# Side-chain requirements of a minibinder for a Flavobacterium thiosulfate sulfurtransferase

The binder covered an extended surface of the target, a thiosulfate sulfurtransferase from Flavobacterium. This surface ran from a hydrophobic N-terminal segment, rich in phenylalanine, across a strand and its neighbouring loops to a helix bearing lysine, leucine and glutamate side chains. The binder was a helical protein of 91 residues.

Target sequence: MKSKILFSTIFFFTLFFSYAQIKTVEVNAFAKEIKTTQKPQILDVRTPEEFAGGHIDNAANIDWQNENFVKNTEKLDKNKPVYVYCRSGKRSLKASEKLEELGFKKIYNLDGGYLQWNAESTKTAK

Starting binder sequence: SQEMIEYYKMLLRSLRRRLRRFSPALIFHTGQTIFNAKMLKETSSSEFKALFTSNIIKALANIKAVTPLIISILEQIERAEEKLKREKAQQ

Here is the predicted structure of the unmutated complex.
């Protein structure tokens, strides 16, 4: 009994696992999260040409396909939420996974990307 | 469209990969809870009762920490599977 109990407790050590969150959410949830976040970090990972043609208000453009993507994200606060989008969701999903690797704790990916954002904005603008 | 089908397949692969990363933690701490509960039932020693109780509390705290993340991933998988099905039906 005593040696089995002692052996069991020897394997009890506290590993602190940081559980990062990537959450892919629809437009309404994405907009709601941004609205309830103070100074939200909104990241448009499309090309500069796509960004110039229209983007989510207050988004910073950091092109996922640019070789300096990682360096360009250095100014972002890893302990605050980041809201990531691209045109349709593919690039922003990949960018979200990279941001998780870099230590970002809360990452929101926009399902359907800027295409779906525009579609929903047209409905609400009436 | 074919582009959206490929996107949802990508999303599902990412979600399933992340589920596989978190599930072992849940399995481990559940096993620790069961084991220590069995030991608690079998001992009459107040020292060992305190030890097994402490181990159960720690295991349950870890289960509590990881459970919302796993639930969120499962909900996202369900939604992504539904959307993929709808996109294929439009083909």
């Amino acid at each position: 009994m005593k040696s089995k109990i002692l052996f069991s407790t020897i394997f009890f050590f506290t590993l602190f696992f940081s559980y990062a969150q990537i959450k892919t959410v629809e437009v309404n949830a994405f907009a709601k999260e941004i609205k309830t976040t103070q100074k939200p970090q909104i990241l448009d990972v499309r090309t500069p040409e796509e960004f110039a043609g229209g983007h989510i208000d207050n988004a910073a453009n950091i092109d996922w396909q640019n070789e300096n993507f990682v360096k360009n994200t250095e100014k972002l606060d890893k302990n605050k939420p980041v809201y990531v989008y691209c045109r349709s969701g593919k690039r922003s999903l990949k960018a979200s996974e990279k941001l998780e690797e870099l230590g970002f704790k809360k990452i929101y990916n926009l399902d359907g990307g800027y295409l779906q954002w525009n579609a929903e904005s047209t409905k609400t603008a009436k | 469209s074919q582009e959206m089908i490929e996107y949802y397949k990508m999303l599902l692969r990412s979600l399933r990969r992340r589920l596989r990363r978190f599930s072992p933690a849940l399995i481990f701490h559940t096993g620790q809870t069961i084991f220590n509960a069995k030991m608690l039932k079998e001992t009459s020693s107040s020292e060992f009762k305190a030890l097994f109780t402490s181990n159960i509390i720690k295991a349950l705290a870890n289960i509590k920490a990881v459970t919302p993340l796993i639930i969120s991933i499962l909900e996202q998988i369900e939604r992504a599977e539904e959307k993929l099905k709808r996109e294929k039906a439009q083909q």

None of the binders was made or assayed, and all structures and binding effects were computed. Each trial introduced one or more mutations into the current lead, the best design up to that point, and was compared with it.

## The first binder helix and the target's N-terminus

Once M10->S was made in the first trial, the binder was predicted to hold the target more loosely than the starting design did. M10, in the first binder helix, had rested against K90, L93 and K94 of the target helix, whereas serine only grazed L93. A long, flexible side chain was probably needed to cover the leucine and the aliphatic stems of the lysines.

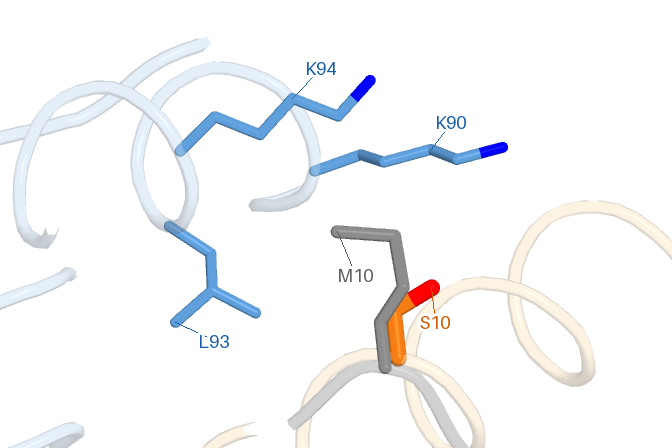
M10->S beside target K90, L93 and K94, with the old side chain in gray, the new one in orange and target residues in blue. The close-ups each come from a single predicted structure, whose polar contacts are dashed; the text goes by what most predictions agree on, which may be fewer bonds.

Carrying F48->M, the binder was expected to bind much like the current lead. F48, in the second helix, had lain against target I5, and methionine found no lasting partner. That hydrophobic contact appeared to contribute little, and the mutation was not kept.

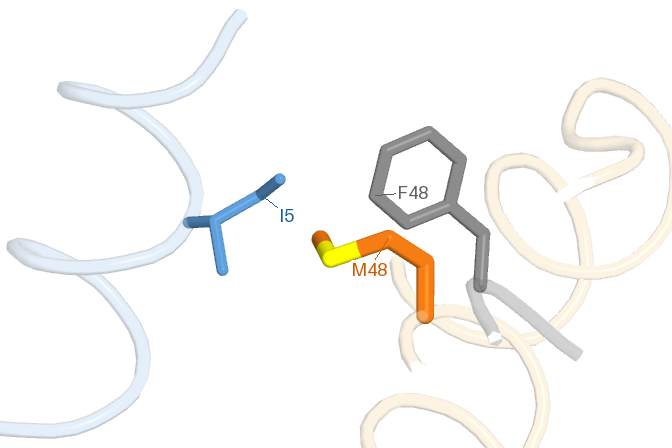
F48->M near target I5, with the old binder superimposed on the new pose.

The combination Y7->P + F22->Y + F48->M + L51->Q greatly weakened the predicted interaction. No reliable binding arrangement emerged, so new contacts could not be assigned. Previously, Y7 had engaged target G89, K90 and D111, F22 had met Y19, and F48 and L51 had met I5. Proline may have disrupted the first helix, but only F48->M had been examined alone, and the loss could not be traced to one mutation.

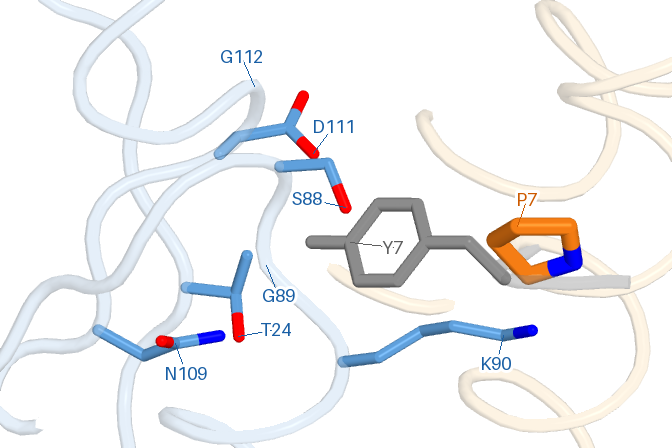
Y7->P near target G89, K90 and D111, with the variant overlaid on the earlier design's pose.

Under F48->I, computed affinity held roughly steady. Isoleucine preserved the contact with target I5 that methionine had lost. Since both replacements fared alike, the position seemed indifferent to which of these hydrophobic residues it held, and phenylalanine remained.

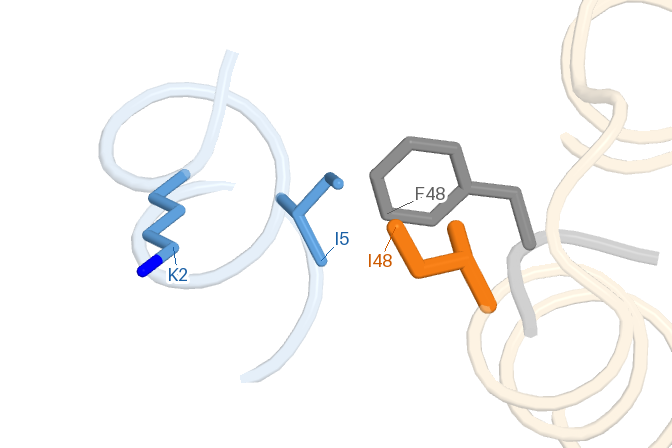
F48->I beside target K2 and I5.

## The target helix and adjoining strand

With Y7->Q + M10->Q + S14->I + R18->L, the modelled interface was far poorer than that of the current lead, and the binder could not be placed with confidence. All four positions lay along the first helix. The mutations removed the ring against target G89 and K90, made the residue over L93 and K94 polar, and eliminated the groups through which S14 and R18 bonded to target E97 and E100. Their separate effects were unresolved.

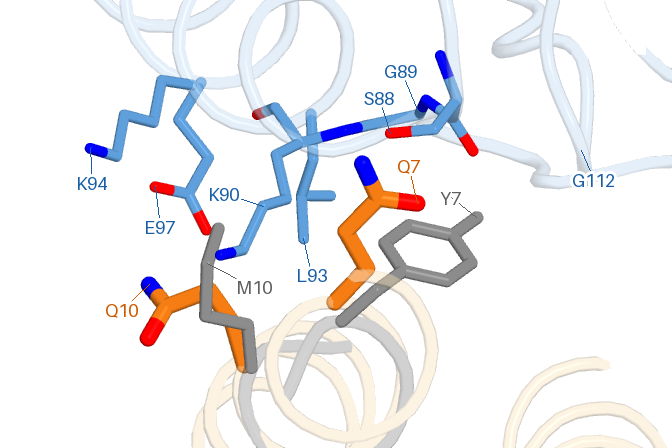
Y7->Q and M10->Q near target G89, K90, L93 and K94, with the variant overlaid on the earlier design's pose.

R18->F alone seemed to hurt predicted binding severely, again leaving no dependable pose. The arginine had donated a hydrogen bond to the backbone of target A20, lain against I22 and formed a salt bridge with E100. Phenylalanine offered nonpolar surface but neither a charge nor a donor, which suggested that the site depended on arginine's combination of reach and polarity.

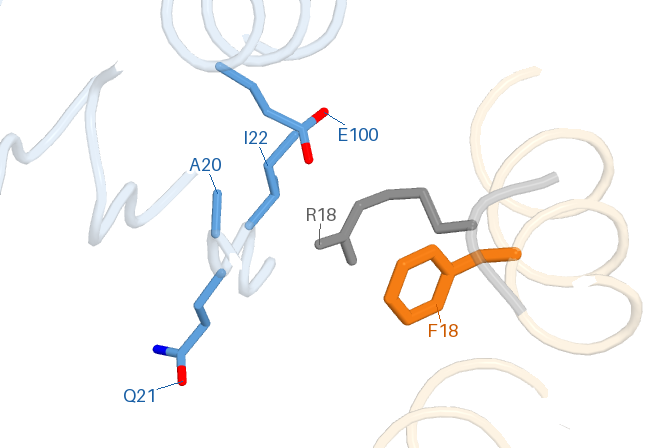
R18->F near target A20, I22 and E100, with the variant overlaid on the earlier design's pose.

Once S14->T was made, the binder was expected to grip the target about as tightly as the current lead did. Serine had touched target L93 and hydrogen-bonded to E97; threonine touched both without that bond, while binder F35 picked up target K4. The extra methyl group was evidently accommodated, and the hydrogen bond appeared dispensable. Serine was retained.

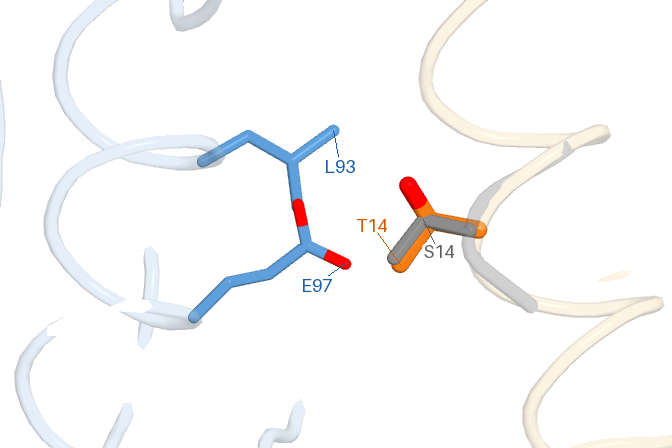
S14->T beside target L93 and E97.

## The second binder helix

Carrying K83->A, the binder was predicted to bind like the current lead. K83, near the end of the second helix, had formed salt bridges with target E26 and D111, and alanine reached neither. Ion pairs exposed to water often yield little net energy, which may explain the indifference. The lysine stayed.

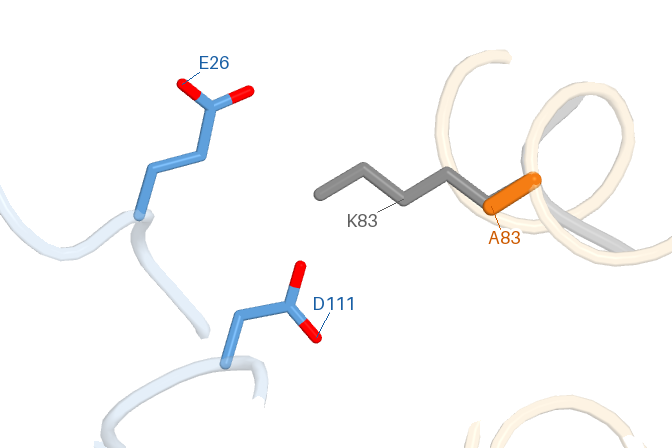
K83->A near target E26 and D111.

N55->A left the computed interaction essentially unaltered. The asparagine had rested on target F12, whereas alanine made no persistent contact, and binder F48 also lost its contact with target I5. A small polar residue had apparently gained little from this hydrophobic segment. The current lead was unchanged.

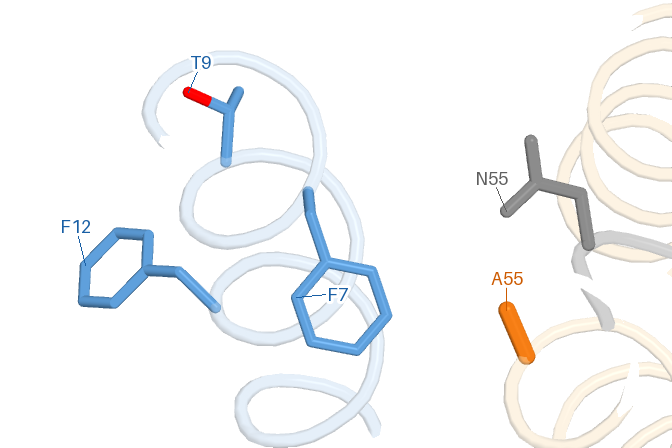
N55->A near F7, T9 and F12 of the target.

## The loops around target D111 and Y19

Under Y7->F, predicted affinity rose. Tyrosine had lain on target G89 and K90 and hydrogen-bonded to D111. Phenylalanine gave up that bond but fitted against G89, K90, L93 and D111. Binder Y8 now touched and hydrogen-bonded to D111, and binder E3 settled against target S88. Removing the hydroxyl may have let the ring seat more closely while its neighbour satisfied the aspartate. This variant became the current lead.

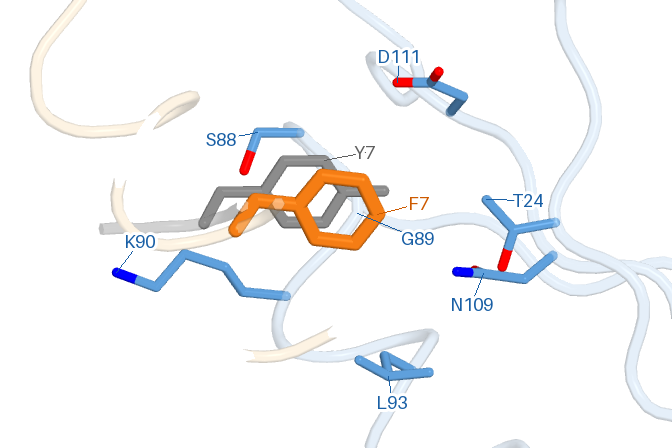
Y7->F among target G89, K90, L93 and D111.

With N62->Q, the modelled interface was about as good as that of the current lead. Asparagine, in the second helix, had scarcely reached target Y19, whereas glutamine, longer by one methylene, lay against it and formed a hydrogen bond. The added contacts brought no evident benefit, and the mutation was not adopted in this trial.

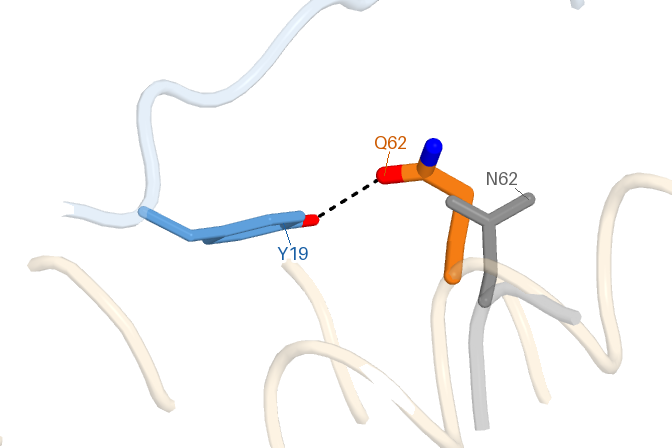
N62->Q beside target Y19.

R18->A + F28->Y + N62->H + L69->N seemed highly damaging to predicted binding, and no credible pose was obtained. L69 had covered target Y19, A20 and Q21, while F28 and N62 had made little or no contact. Loss of the R18 bonds to target A20 and E100 was a plausible cause, given the earlier phenylalanine result, although the other mutations could have contributed.

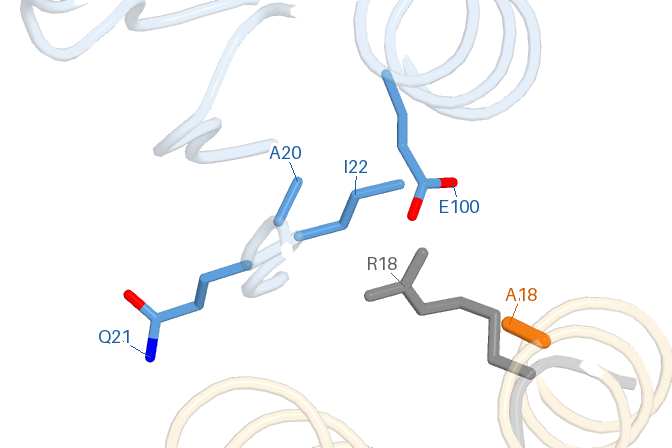
R18->A near target A20, I22 and E100, with the variant overlaid on the earlier design's pose.

Once R21->G was made, the binder was predicted to hold the target less tightly than the current lead did. The salt bridge to target E100 disappeared, and glycine only brushed Y19. Binder F28 gained target F13, but S14 lost its packing on target L93 and Q76 its hydrogen bond to the backbone of target I22. Both the missing charge and glycine's low helix propensity may have mattered.

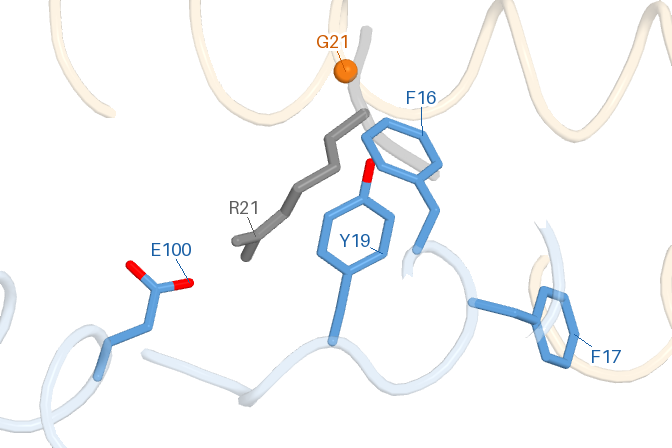
R21->G near target F16, F17, Y19 and E100.

## The phenylalanine-rich segment and its surroundings

Carrying N36->H, the binder was expected to bind about as well as the current lead. Asparagine, in the first helix, had no stable partner, and histidine only skimmed target I5 and T9, while binder F48 gained target K2. These marginal contacts probably buried too little surface to matter, and asparagine was kept.

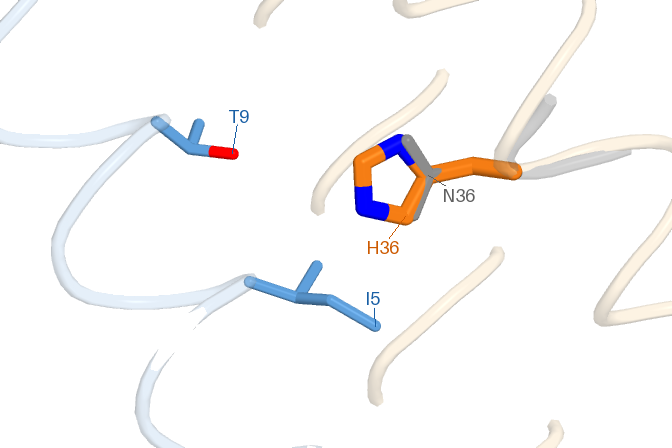
N36->H near target I5 and T9, with the old binder superimposed on the new pose.

G31->L + N55->F + N62->Q + A65->E strengthened the predicted interaction, and the variant became the current lead. Positions 31 and 55 had lacked stable contacts in the preceding lead, and positions 62 and 65 had only grazed target Y19. Now L31 met target F13, F55 met T14 and F16, and E65 lay against Y19. Q62 rested on target F16 and F17 and hydrogen-bonded to the F17 backbone.

Elsewhere, binder F28 gained target F13 and F17 and binder H29 gained Y19, although Q76 lost its bond to the target I22 backbone. The larger side chains of both helices appeared to enclose the aromatic segment more completely. No single mutation could be credited, and N62->Q had made little difference alone.

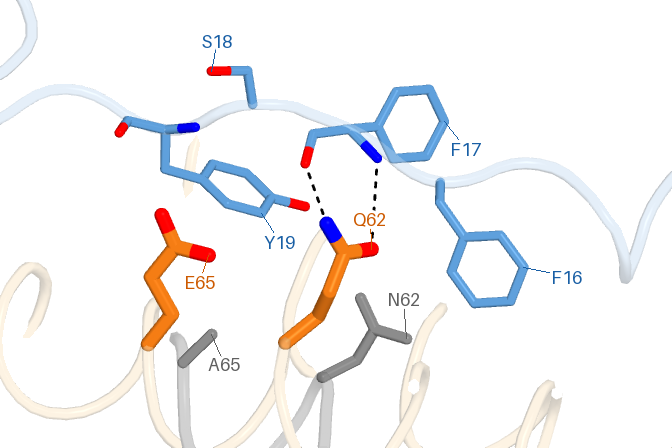
N62->Q and A65->E beside target F16, F17, S18 and Y19.

Under M4->F + R21->W + Q32->L + S72->A, computed affinity fell. F4 improved on the faint contacts of methionine by lying against target S88, G112 and L115, and position 72 remained barely in reach of target K23. However, W21 lost the salt bridge to target E100. Q32 had hydrogen-bonded to the backbone of target F13 and L15 and touched F13 and F16, whereas leucine only brushed F12.

Binder F28 also lost target F13 and F17, and H29 lost F17, despite new hydrogen bonds from Q62 and E65 to target Y19. The losses at positions 21 and 32 offered a likely explanation, though their shares could not be separated.

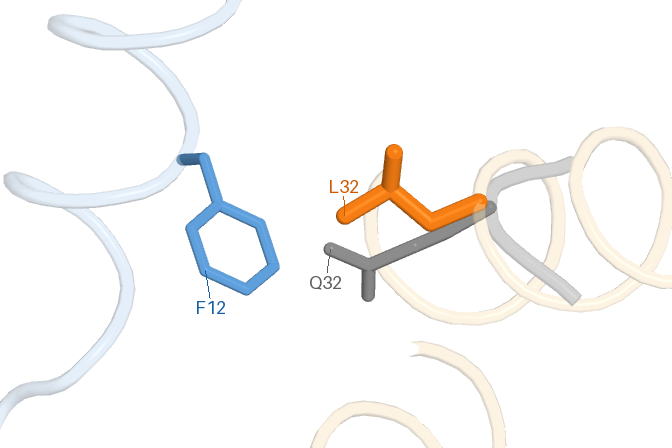
Q32->L near target F12, with the old binder superimposed on the new pose.

With Y8->K + R18->W + M39->Y + V66->W, the modelled interface was much worse than that of the current lead, and no trustworthy pose was found. Y8 had bonded to target D111, V66 had touched Y19, and M39 had barely reached I10. The added bulk may have been difficult to accommodate, and, like every other variant lacking R18, this one had lost the arginine that linked target A20, I22 and E100.

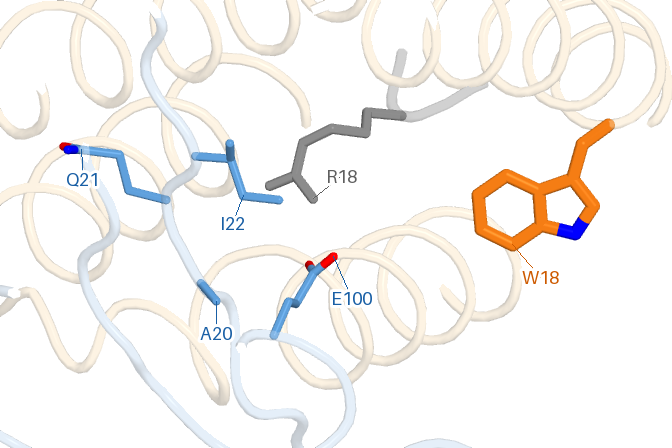
R18->W near target A20, I22 and E100, with the variant overlaid on the earlier design's pose.

## Requirements of the target surface

The best design overall carried Y7->F + G31->L + N55->F + N62->Q + A65->E. It was predicted to bind far better than the starting design, with a confidently modelled interface.

Final binder sequence: SQEMIEFYKMLLRSLRRRLRRFSPALIFHTLQTIFNAKMLKETSSSEFKALFTSFIIKALAQIKEVTPLIISILEQIERAEEKLKREKAQQ

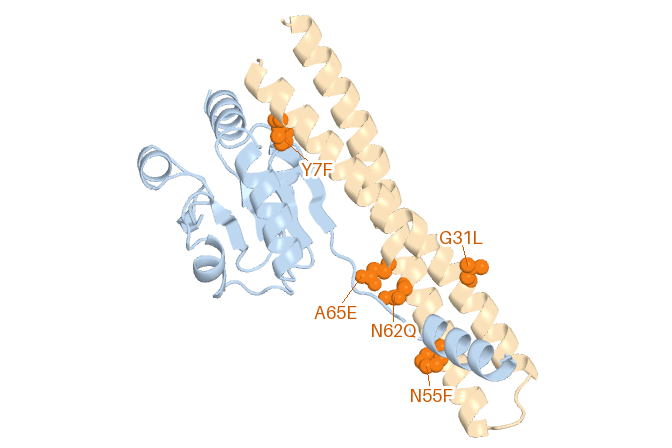
The final complex, with the target in pale blue, the binder in pale orange and the side chains that differed from the start as orange spheres.

The predictions favored a first helix that paired nonpolar packing with positive charge. Binder position 7 was best served by phenylalanine against target G89, K90 and L93, with Y8 bonding to D111, and position 10 by a long hydrophobic residue over L93 and K94. Arginine was preferred at positions 18 and 21, facing target E100.

Around target F13 to Y19, the predictions favored L31, F55, Q62 and E65 as a group, with Q32 retained to bond to the target backbone. Binder positions 14, 36, 48 and 83 tolerated the single replacements tried. The changes to avoid were replacing R18, shortening M10 to serine, exchanging R21 for glycine and, less certainly, placing proline within the first helix or a purely hydrophobic residue at position 32.